User: The target is glutathione peroxidase from Rheinheimera.

Target sequence: MNDTVKNDTARPELPDRLSVNPRSKHYVAAIFEHDIGIKLNGKERFDVEEYCISEGWVKVAAAKALDRRGQPLLMTLKGTVEAFYR

Starting antibody Fv: VH: QVQLVQSGAEVKKPGASVKVSCKASGYTFTKYVMHWVRQAPGQGLEWMGYIDPENGETEYNQKFKDRVTMTRDTSTSTVYMELSSLRSEDTAVYYCARAEEDPLLIRYWGQGTLVTVSS VL: DVVMTQSPLSLPVTLGQPASISCRSSQSLLLIGTGQLLHWFQQRPGQSPRRLIYKASNRSSGVPDRFSGSGSGTDFTLKISRVEAEDVGVYYCSQGKRTPVTFGGGTKVEIK

A model of the two together, with the target as the first chain:
């Protein structure tokens, strides 16, 4: 079934959960070769570091809150998540 | 065409304040975040902060937060940056710069305003 | 803060020859909805900065195709395929992932 898409670098299906962290099991390098958008509750966000559609959340850096290594903590924002290719 | 036109050069003494203006035209003023970035003579670029002109919300570089104030006037499509307690190291060209829909994605720059602080 | 390190700081080039500028960030510049948040600006002598490349590899409108950007994560490159006299100036990389917005130290391109 490889000819269902004529595929000039066919876009991978966007997963239910995706992370920018290369140590996460939800990291999928091939997806980041494409331009994608994320909406939370119908409004586009530009600061998403991880999302999960089925659980209904995104993770973003928390302003001024730091973890034990001095990196910004991630906070979870709940709502309806849409991921799409531009 | 997007234009960002800044106020003219200023000479100030240490301890004074300066207020630089940036008048925007060619787009919907309240739609895009406006940044301020400065450049000391012969040096690189240093981010000072931004203002969202729709609601007046700001974020400042921690380095300047006690001395910088950014405001806007939607009736004149103008943003302002005021820097107080000036020191000689504040001598720089000050730029306004407009973002795209992504608020941290800078695209258009004003012509710059030279502020000279000397005793 | 995300530290941006450029090399070289000074880049004398011969007209018509290629030039390459490196930029390294202290943290990955990847975000899901926006890609690689690394941008390149050119500042010609006496002028304001001008955006050349955004999101690592996209040329801004009006930028000649001799300019190209590449890279991902923490390592990025700006290339000029054939340097022209008008390309003299200082080039800055910048990250747009987190505040404060930070810039590399600049690379001064000169004709030798």
């Amino acid at each position: 079934m490889n000819d269902t898409v004529k595929n000039d670098t066919a876009r991978p299906e966007l997963p239910d959960r995706l992370s920018v962290n290369p140590r996460s099991k939800h990291y999928v390098a091939a997806i980041f070769e494409h331009d994608i958008g994320i909406k939370l509750n119908g409004k586009e966000r530009f600061d998403v570091e991880e999302y999960c559609i089925s659980e209904g959340w995104v993770k973003v850096a928390a302003a001024k809150a730091l973890d034990r290594r001095g990196q910004p903590l991630l906070m979870t924002l709940k709502g309806t998540v849409e991921a799409f290719y531009r | 065409q997007v234009q960002l036109v800044q106020s003219g050069a200023e000479v100030k003494k240490p301890g004074a304040s300066v207020k630089v203006s940036c008048k925007a035209s060619g787009y919907t003023f309240t739609k895009y975040v406006m940044h301020w970035v400065r450049q000391a003579p012969g040096q690189g670029l240093e981010w000072m902060g931004y203002i969202d002109p729709e609601n007046g919300e700001t974020e400042y570089n921690q380095k300047f937060k006690d001395r910088v104030t950014m405001t806007r006037d939607t009736s004149t499509s103008t943003v302002y940056m005021e820097l107080s307690s000036l020191r000689s190291e504040d001598t720089a060209v000050y730029y306004c710069a407009r973002a795209e829909e992504d608020p941290l994605l800078i695209r258009y720059w004003g012509q710059g305003t030279l502020v000279t602080v000397s005793s | 803060d995300v530290v941006m390190t450029q090399s070289p700081l000074s880049l004398p080039v011969t007209l018509g020859q290629p030039a390459s500028i490196s930029c390294r960030s202290s943290q990955s510049l990847l975000l899901i909805g926006t890609g690689q948040l690394l941008h390149w600006f050119q500042q010609r002598p006496g002028q304001s900065p001008r955006r050349l490349i955004y999101k690592a590899s996209n040329r801004s409108s009006g930028v000649p195709d001799r300019f190209s950007g590449s890279g991902s994560g923490t390592d990025f490159t700006l290339k000029i395929s054939r340097v022209e006299a008008e390309d003299v100036g200082v080039y800055y990389c910048s990250q747009g992932k987190r505040t404060p917005v930070t810039f590399g130290g600049g690379t001064k391109v000169e004709i030798k």

All structures and binding effects here are computed, not measured.

Numbering each chain sequentially, the first mutant changes E to S at position H:101, L to H at L:31 and G to S at L:33. H:E101 grazes target F46, L:L31 packs against D47 and E49, and L:G33's backbone hydrogen-bonds to R86. What is the net effect on binding?

Expert: A large predicted loss. No reliable pose emerges, and no single change can be blamed.

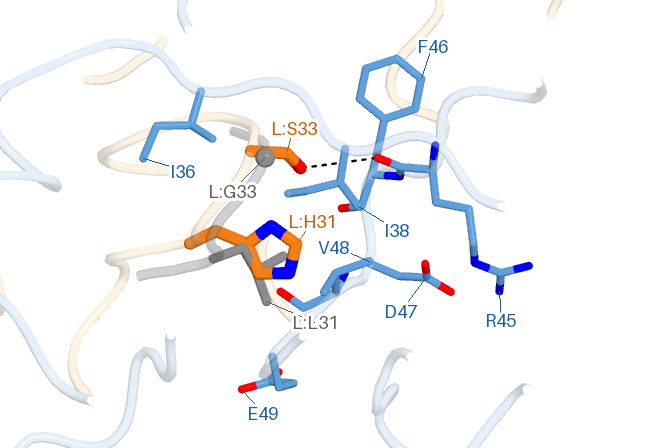
L:L31H and L:G33S near target F46, D47 and E49, with old side chains gray, new ones orange and target residues blue. Throughout, dashed lines are the polar contacts of just the one model drawn; the text goes by what most predictions agree on, which may be fewer bonds.

User: Suppose G to L at position L:33, the R86 partner, comes alone. Is that an upgrade?

Expert: No, a steep predicted downgrade, again without a trustworthy pose. This CDR-L1 position may need glycine's smallness or flexibility.

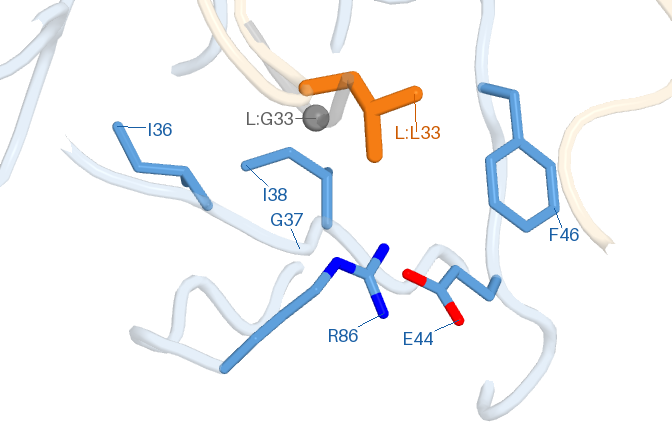
L:G33L near target I36, F46 and R86.

User: What happens with T to G at position L:34, which rests against target F46?

Expert: Predicted binding improves, making this the reference. The glycine only brushes I36, L:Q27 loses its hydrogen bond to Q71, and L:K55 approaches the like-charged R86. These contacts don't explain the gain, though glycine may let the loop settle better.

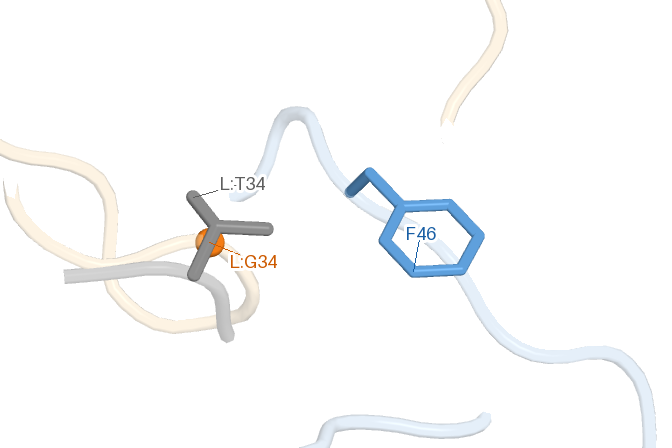
L:T34G beside target F46.

User: In CDR-L3, L:K97 grazes target E49. What is the net effect of K to N at position L:97?

Expert: A large computed loss. Asparagine makes no lasting contact, the pose shifts, and L:I32 leaves E49 and E50. Positive charge may help position the binder at this acidic patch.

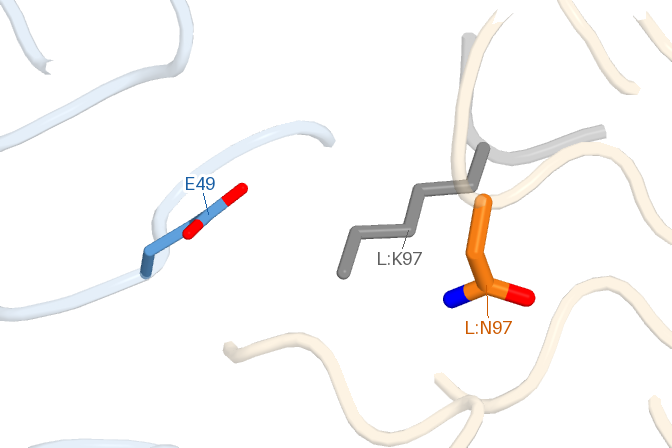
L:K97N beside target E49.

User: In CDR-H3, H:D102 lies against target F46. Would D to Y at position H:102 be an upgrade?

Expert: No, a predicted downgrade. Tyrosine still meets F46, and L:G34 gains a backbone hydrogen bond there, while L:I32 loses E49. The ring may be too bulky.

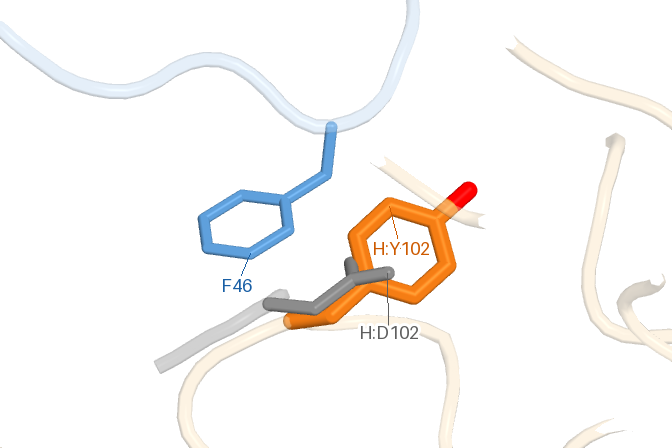
H:D102Y beside target F46.

User: What happens with L to W at position L:31, which packs against target D47 and E49?

Expert: Predicted binding deteriorates sharply. Tryptophan lies on F46 instead. L:G35 gains a backbone hydrogen bond with target F32, but L:I32 loses its own with V48, along with packing against F32 and I38. The large ring probably displaces the loop.

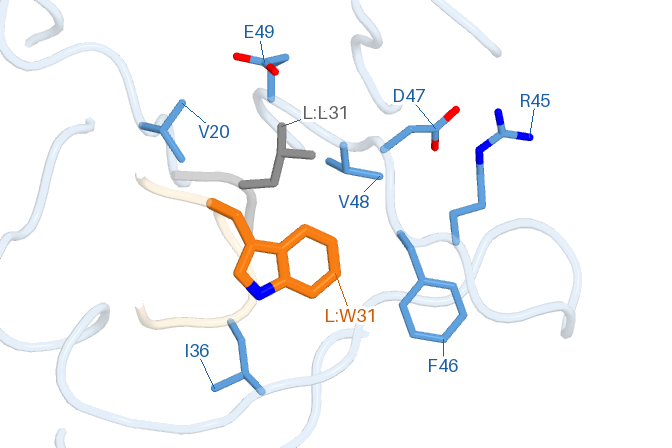
L:L31W near target F46, D47 and E49.

User: What is the net effect of D to L at position H:102, against target F46?

Expert: None is predicted. Leucine keeps that contact, L:G34 bonds to F46's backbone, L:I32 loses E49, and L:K55 moves away from R86. Aspartate's charge appears dispensable.

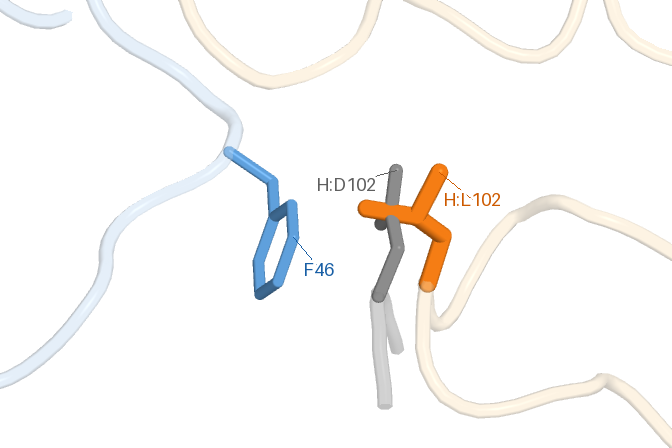
H:D102L beside target F46.

User: Suppose we combine E to K at position H:101, L to Q at L:37 and S to D at L:60. Only H:E101 reaches the target, skimming F46. An upgrade?

Expert: Yes, a predicted upgrade, and all three enter the reference. H:K101 packs against F46, plausibly through its long hydrocarbon stem, while L:Q37 and L:D60 make no stable contact. The credit cannot be divided.

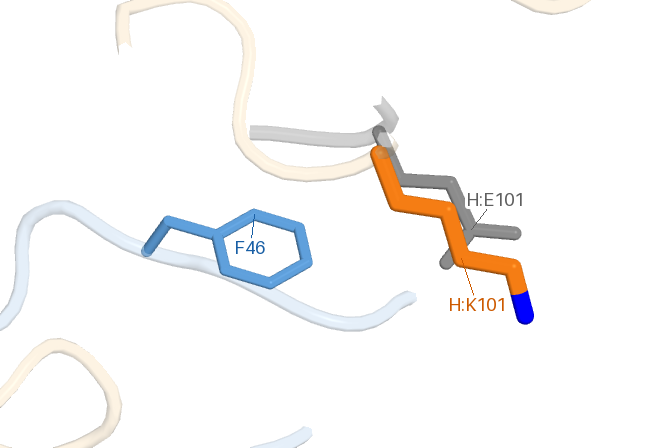
H:E101K beside target F46.

User: L:I32 touches target L18, S19, V20, F32, I38, V48, E49, E50 and Y51, and shares a backbone hydrogen bond with V48. What happens with I to A at position L:32?

Expert: Predicted binding stays level, so the reference stands. Alanine keeps only the V48 packing and bond. L:G34 gains a backbone bond with I36, while L:G33 loses R86. Backbone pairing may matter more here than filling the largely hydrophobic pocket.

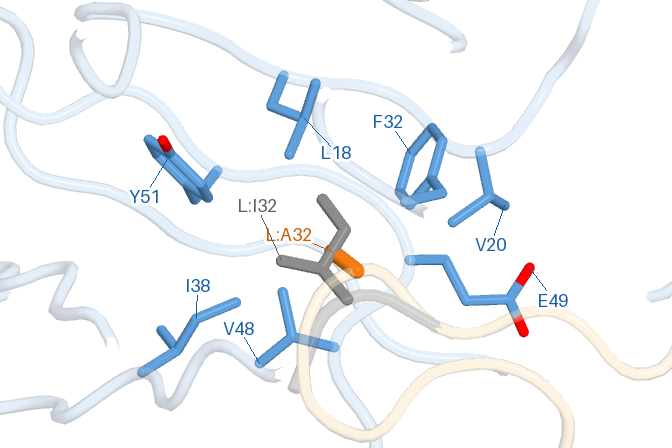
L:I32A among target L18, V20, F32, I38 and V48.

User: H:P103 only skims target F46. What is the net effect of P to Y at position H:103?

Expert: No computed change. Tyrosine finds no steady partner, which probably explains the tolerance. L:G34 bonds to F46's backbone and L:I32 loses E49.

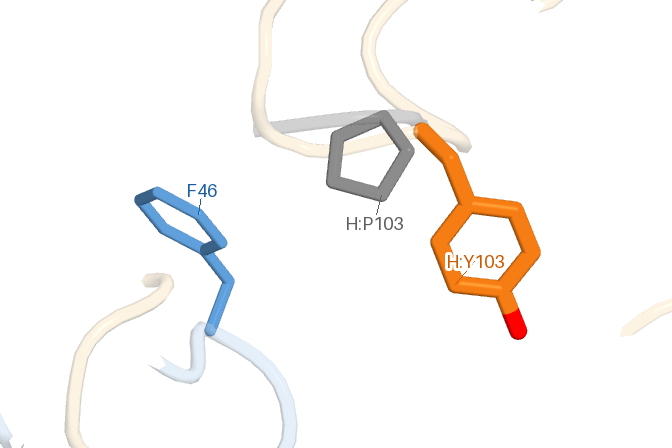
H:P103Y near target F46.

User: L:L30 sits against target V20 and F32. Would L to M at position L:30 be an upgrade?

Expert: No, the prediction is more of a wash. Methionine keeps both contacts, so another hydrophobic side chain apparently serves. Again L:G34 gains the F46 bond and L:I32 loses E49.

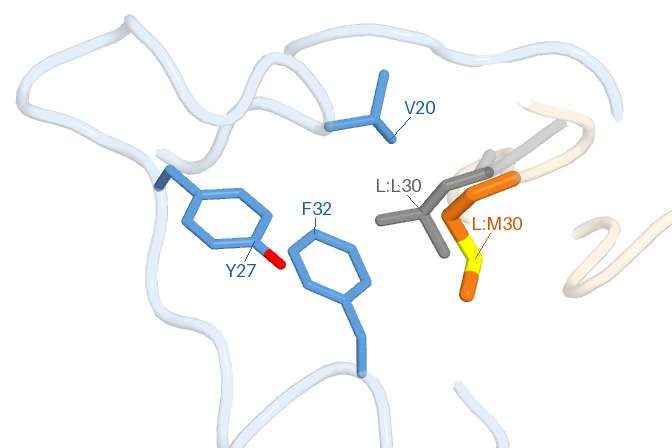
L:L30M near target V20, Y27 and F32.

User: What happens with D to N at position H:102, on target F46?

Expert: Binding is expected to stay level. Asparagine preserves the shape and the contact, again suggesting that charge is unnecessary.

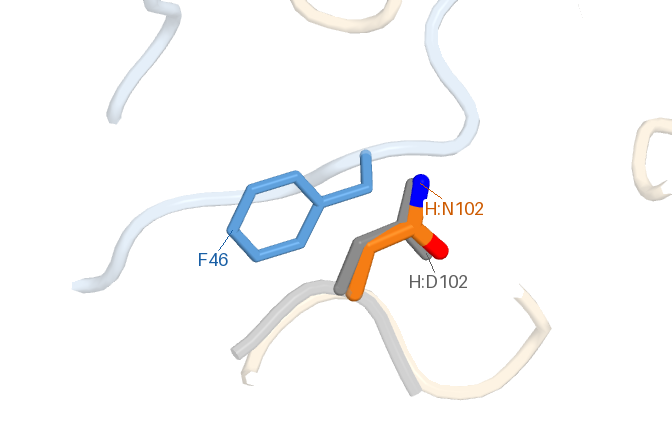
H:D102N beside target F46.

User: H:L105, in CDR-H3, has no lasting target contact. What is the net effect of L to T at position H:105?

Expert: A predicted gain, making this the reference. Threonine also stays off the target. L:G34 gains the F46 backbone bond, L:I32 loses E49, and L:K55 loses a salt bridge with target D35. The first two shifts also occur in mutants that don't improve, so contacts leave this gain unexplained.

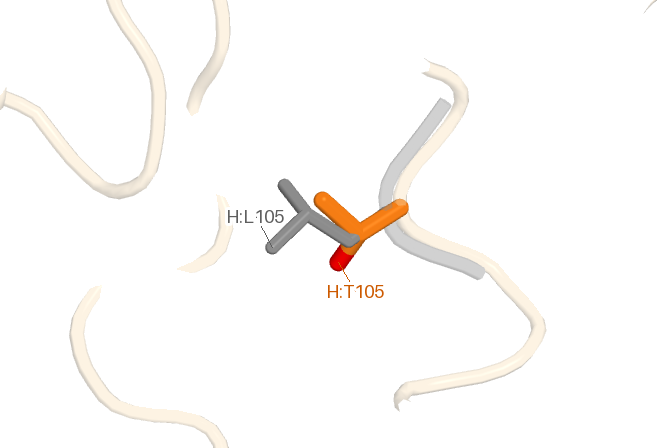
H:L105T, with no target residue close enough to draw.

User: Suppose we combine D to P at position H:102, L to V at L:30 and L to G at L:31. The old residues touch, respectively, target F46, V20 with F32, and D47 with E49. An upgrade?

Expert: No, a severe predicted downgrade. Proline keeps F46, valine keeps only F32, and glycine merely brushes V20 and V48. L:K55 regains D35, but L:G34 loses its F46 bond. Thinner CDR-L1 packing may be responsible, though no change is isolated.

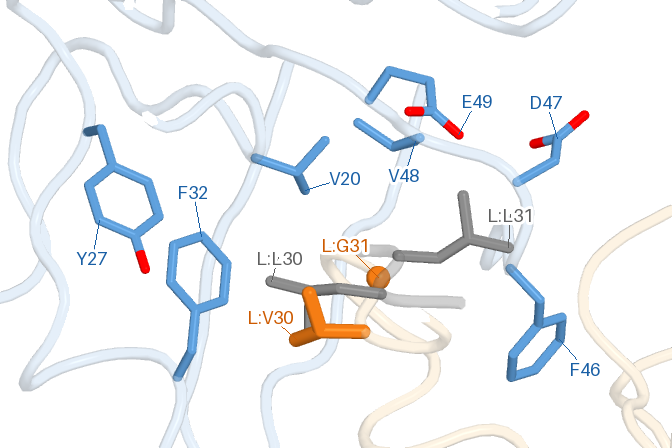
L:L31G and L:L30V near target V20, F32, D47 and E49.

User: What happens with L to I at position L:30, against target V20 and F32?

Expert: Predicted binding holds steady. Isoleucine keeps both contacts, although L:I32 loses E50. Similar size and greasiness seem sufficient.

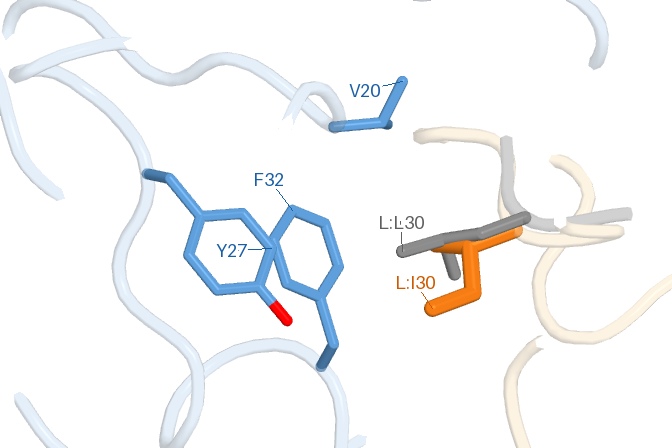
L:L30I near target V20, Y27 and F32.

User: What is the net effect of D to V at position H:102, L to I at L:31 and I to T at L:32? The old residues contact, respectively, target F46, D47 with E49, and the pocket around V48.

Expert: A large predicted loss. Valine keeps F46, while isoleucine only grazes V20, F46 and V48. Threonine retains L18, F32 and V48, adding a second hydrogen bond to V48's backbone. H:P103 replaces H:K101 on F46, and L:K55 and L:K97 form salt bridges with D35 and E49, but L:G33 and L:G34 lose their hydrogen bonds. Losing L:L31 is a plausible but unproven cause.

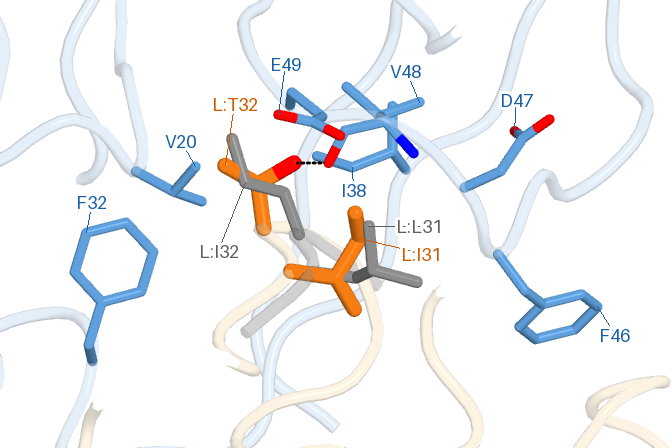
L:I32T and L:L31I near target F32, D47, V48 and E49.

User: Which design is best overall?

Expert: The reference carrying L:T34G, H:E101K, L:L37Q, L:S60D and H:L105T. It is predicted to bind far better than the start, with a confidently modelled interface.

Its sequence: VH: QVQLVQSGAEVKKPGASVKVSCKASGYTFTKYVMHWVRQAPGQGLEWMGYIDPENGETEYNQKFKDRVTMTRDTSTSTVYMELSSLRSEDTAVYYCARAEKDPLTIRYWGQGTLVTVSS VL: DVVMTQSPLSLPVTLGQPASISCRSSQSLLLIGGGQQLHWFQQRPGQSPRRLIYKASNRDSGVPDRFSGSGSGTDFTLKISRVEAEDVGVYYCSQGKRTPVTFGGGTKVEIK

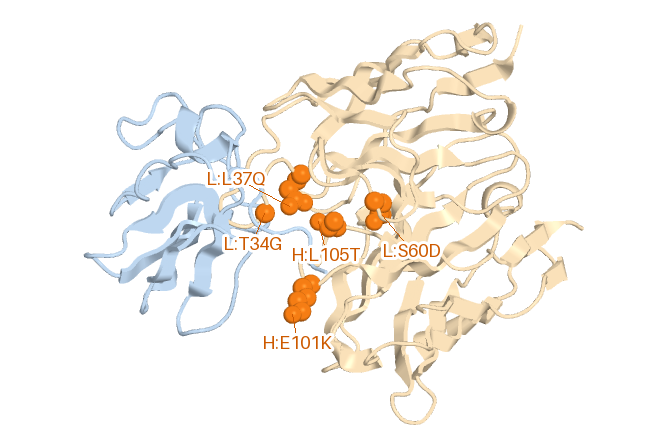
The final complex, with the target pale blue, the binder pale orange and side chains differing from the start as orange spheres.

User: What does this target want from a binder?

Expert: The predictions favor an interface carried by CDR-L1, with backbone hydrogen bonds from L:32 to target V48, L:33 to R86 and L:34 to F46. They favor a medium-sized hydrophobic residue at L:30, leucine at L:31, and glycines at L:33 and L:34. At L:32, isoleucine fills the pocket, but alanine does about as well.

Near target E49, the models favor keeping lysine at L:97, next to L:R98, which forms a salt bridge with E49 and packs against P72 but is never varied. Against F46, lysine fits at H:101, and aspartate, asparagine or leucine at H:102. Away from the target, threonine is preferred to leucine at H:105.

The predictions argue against tyrosine at H:102, asparagine at L:97, a side chain at L:33, and replacing L:L31, though only tryptophan is tried there alone.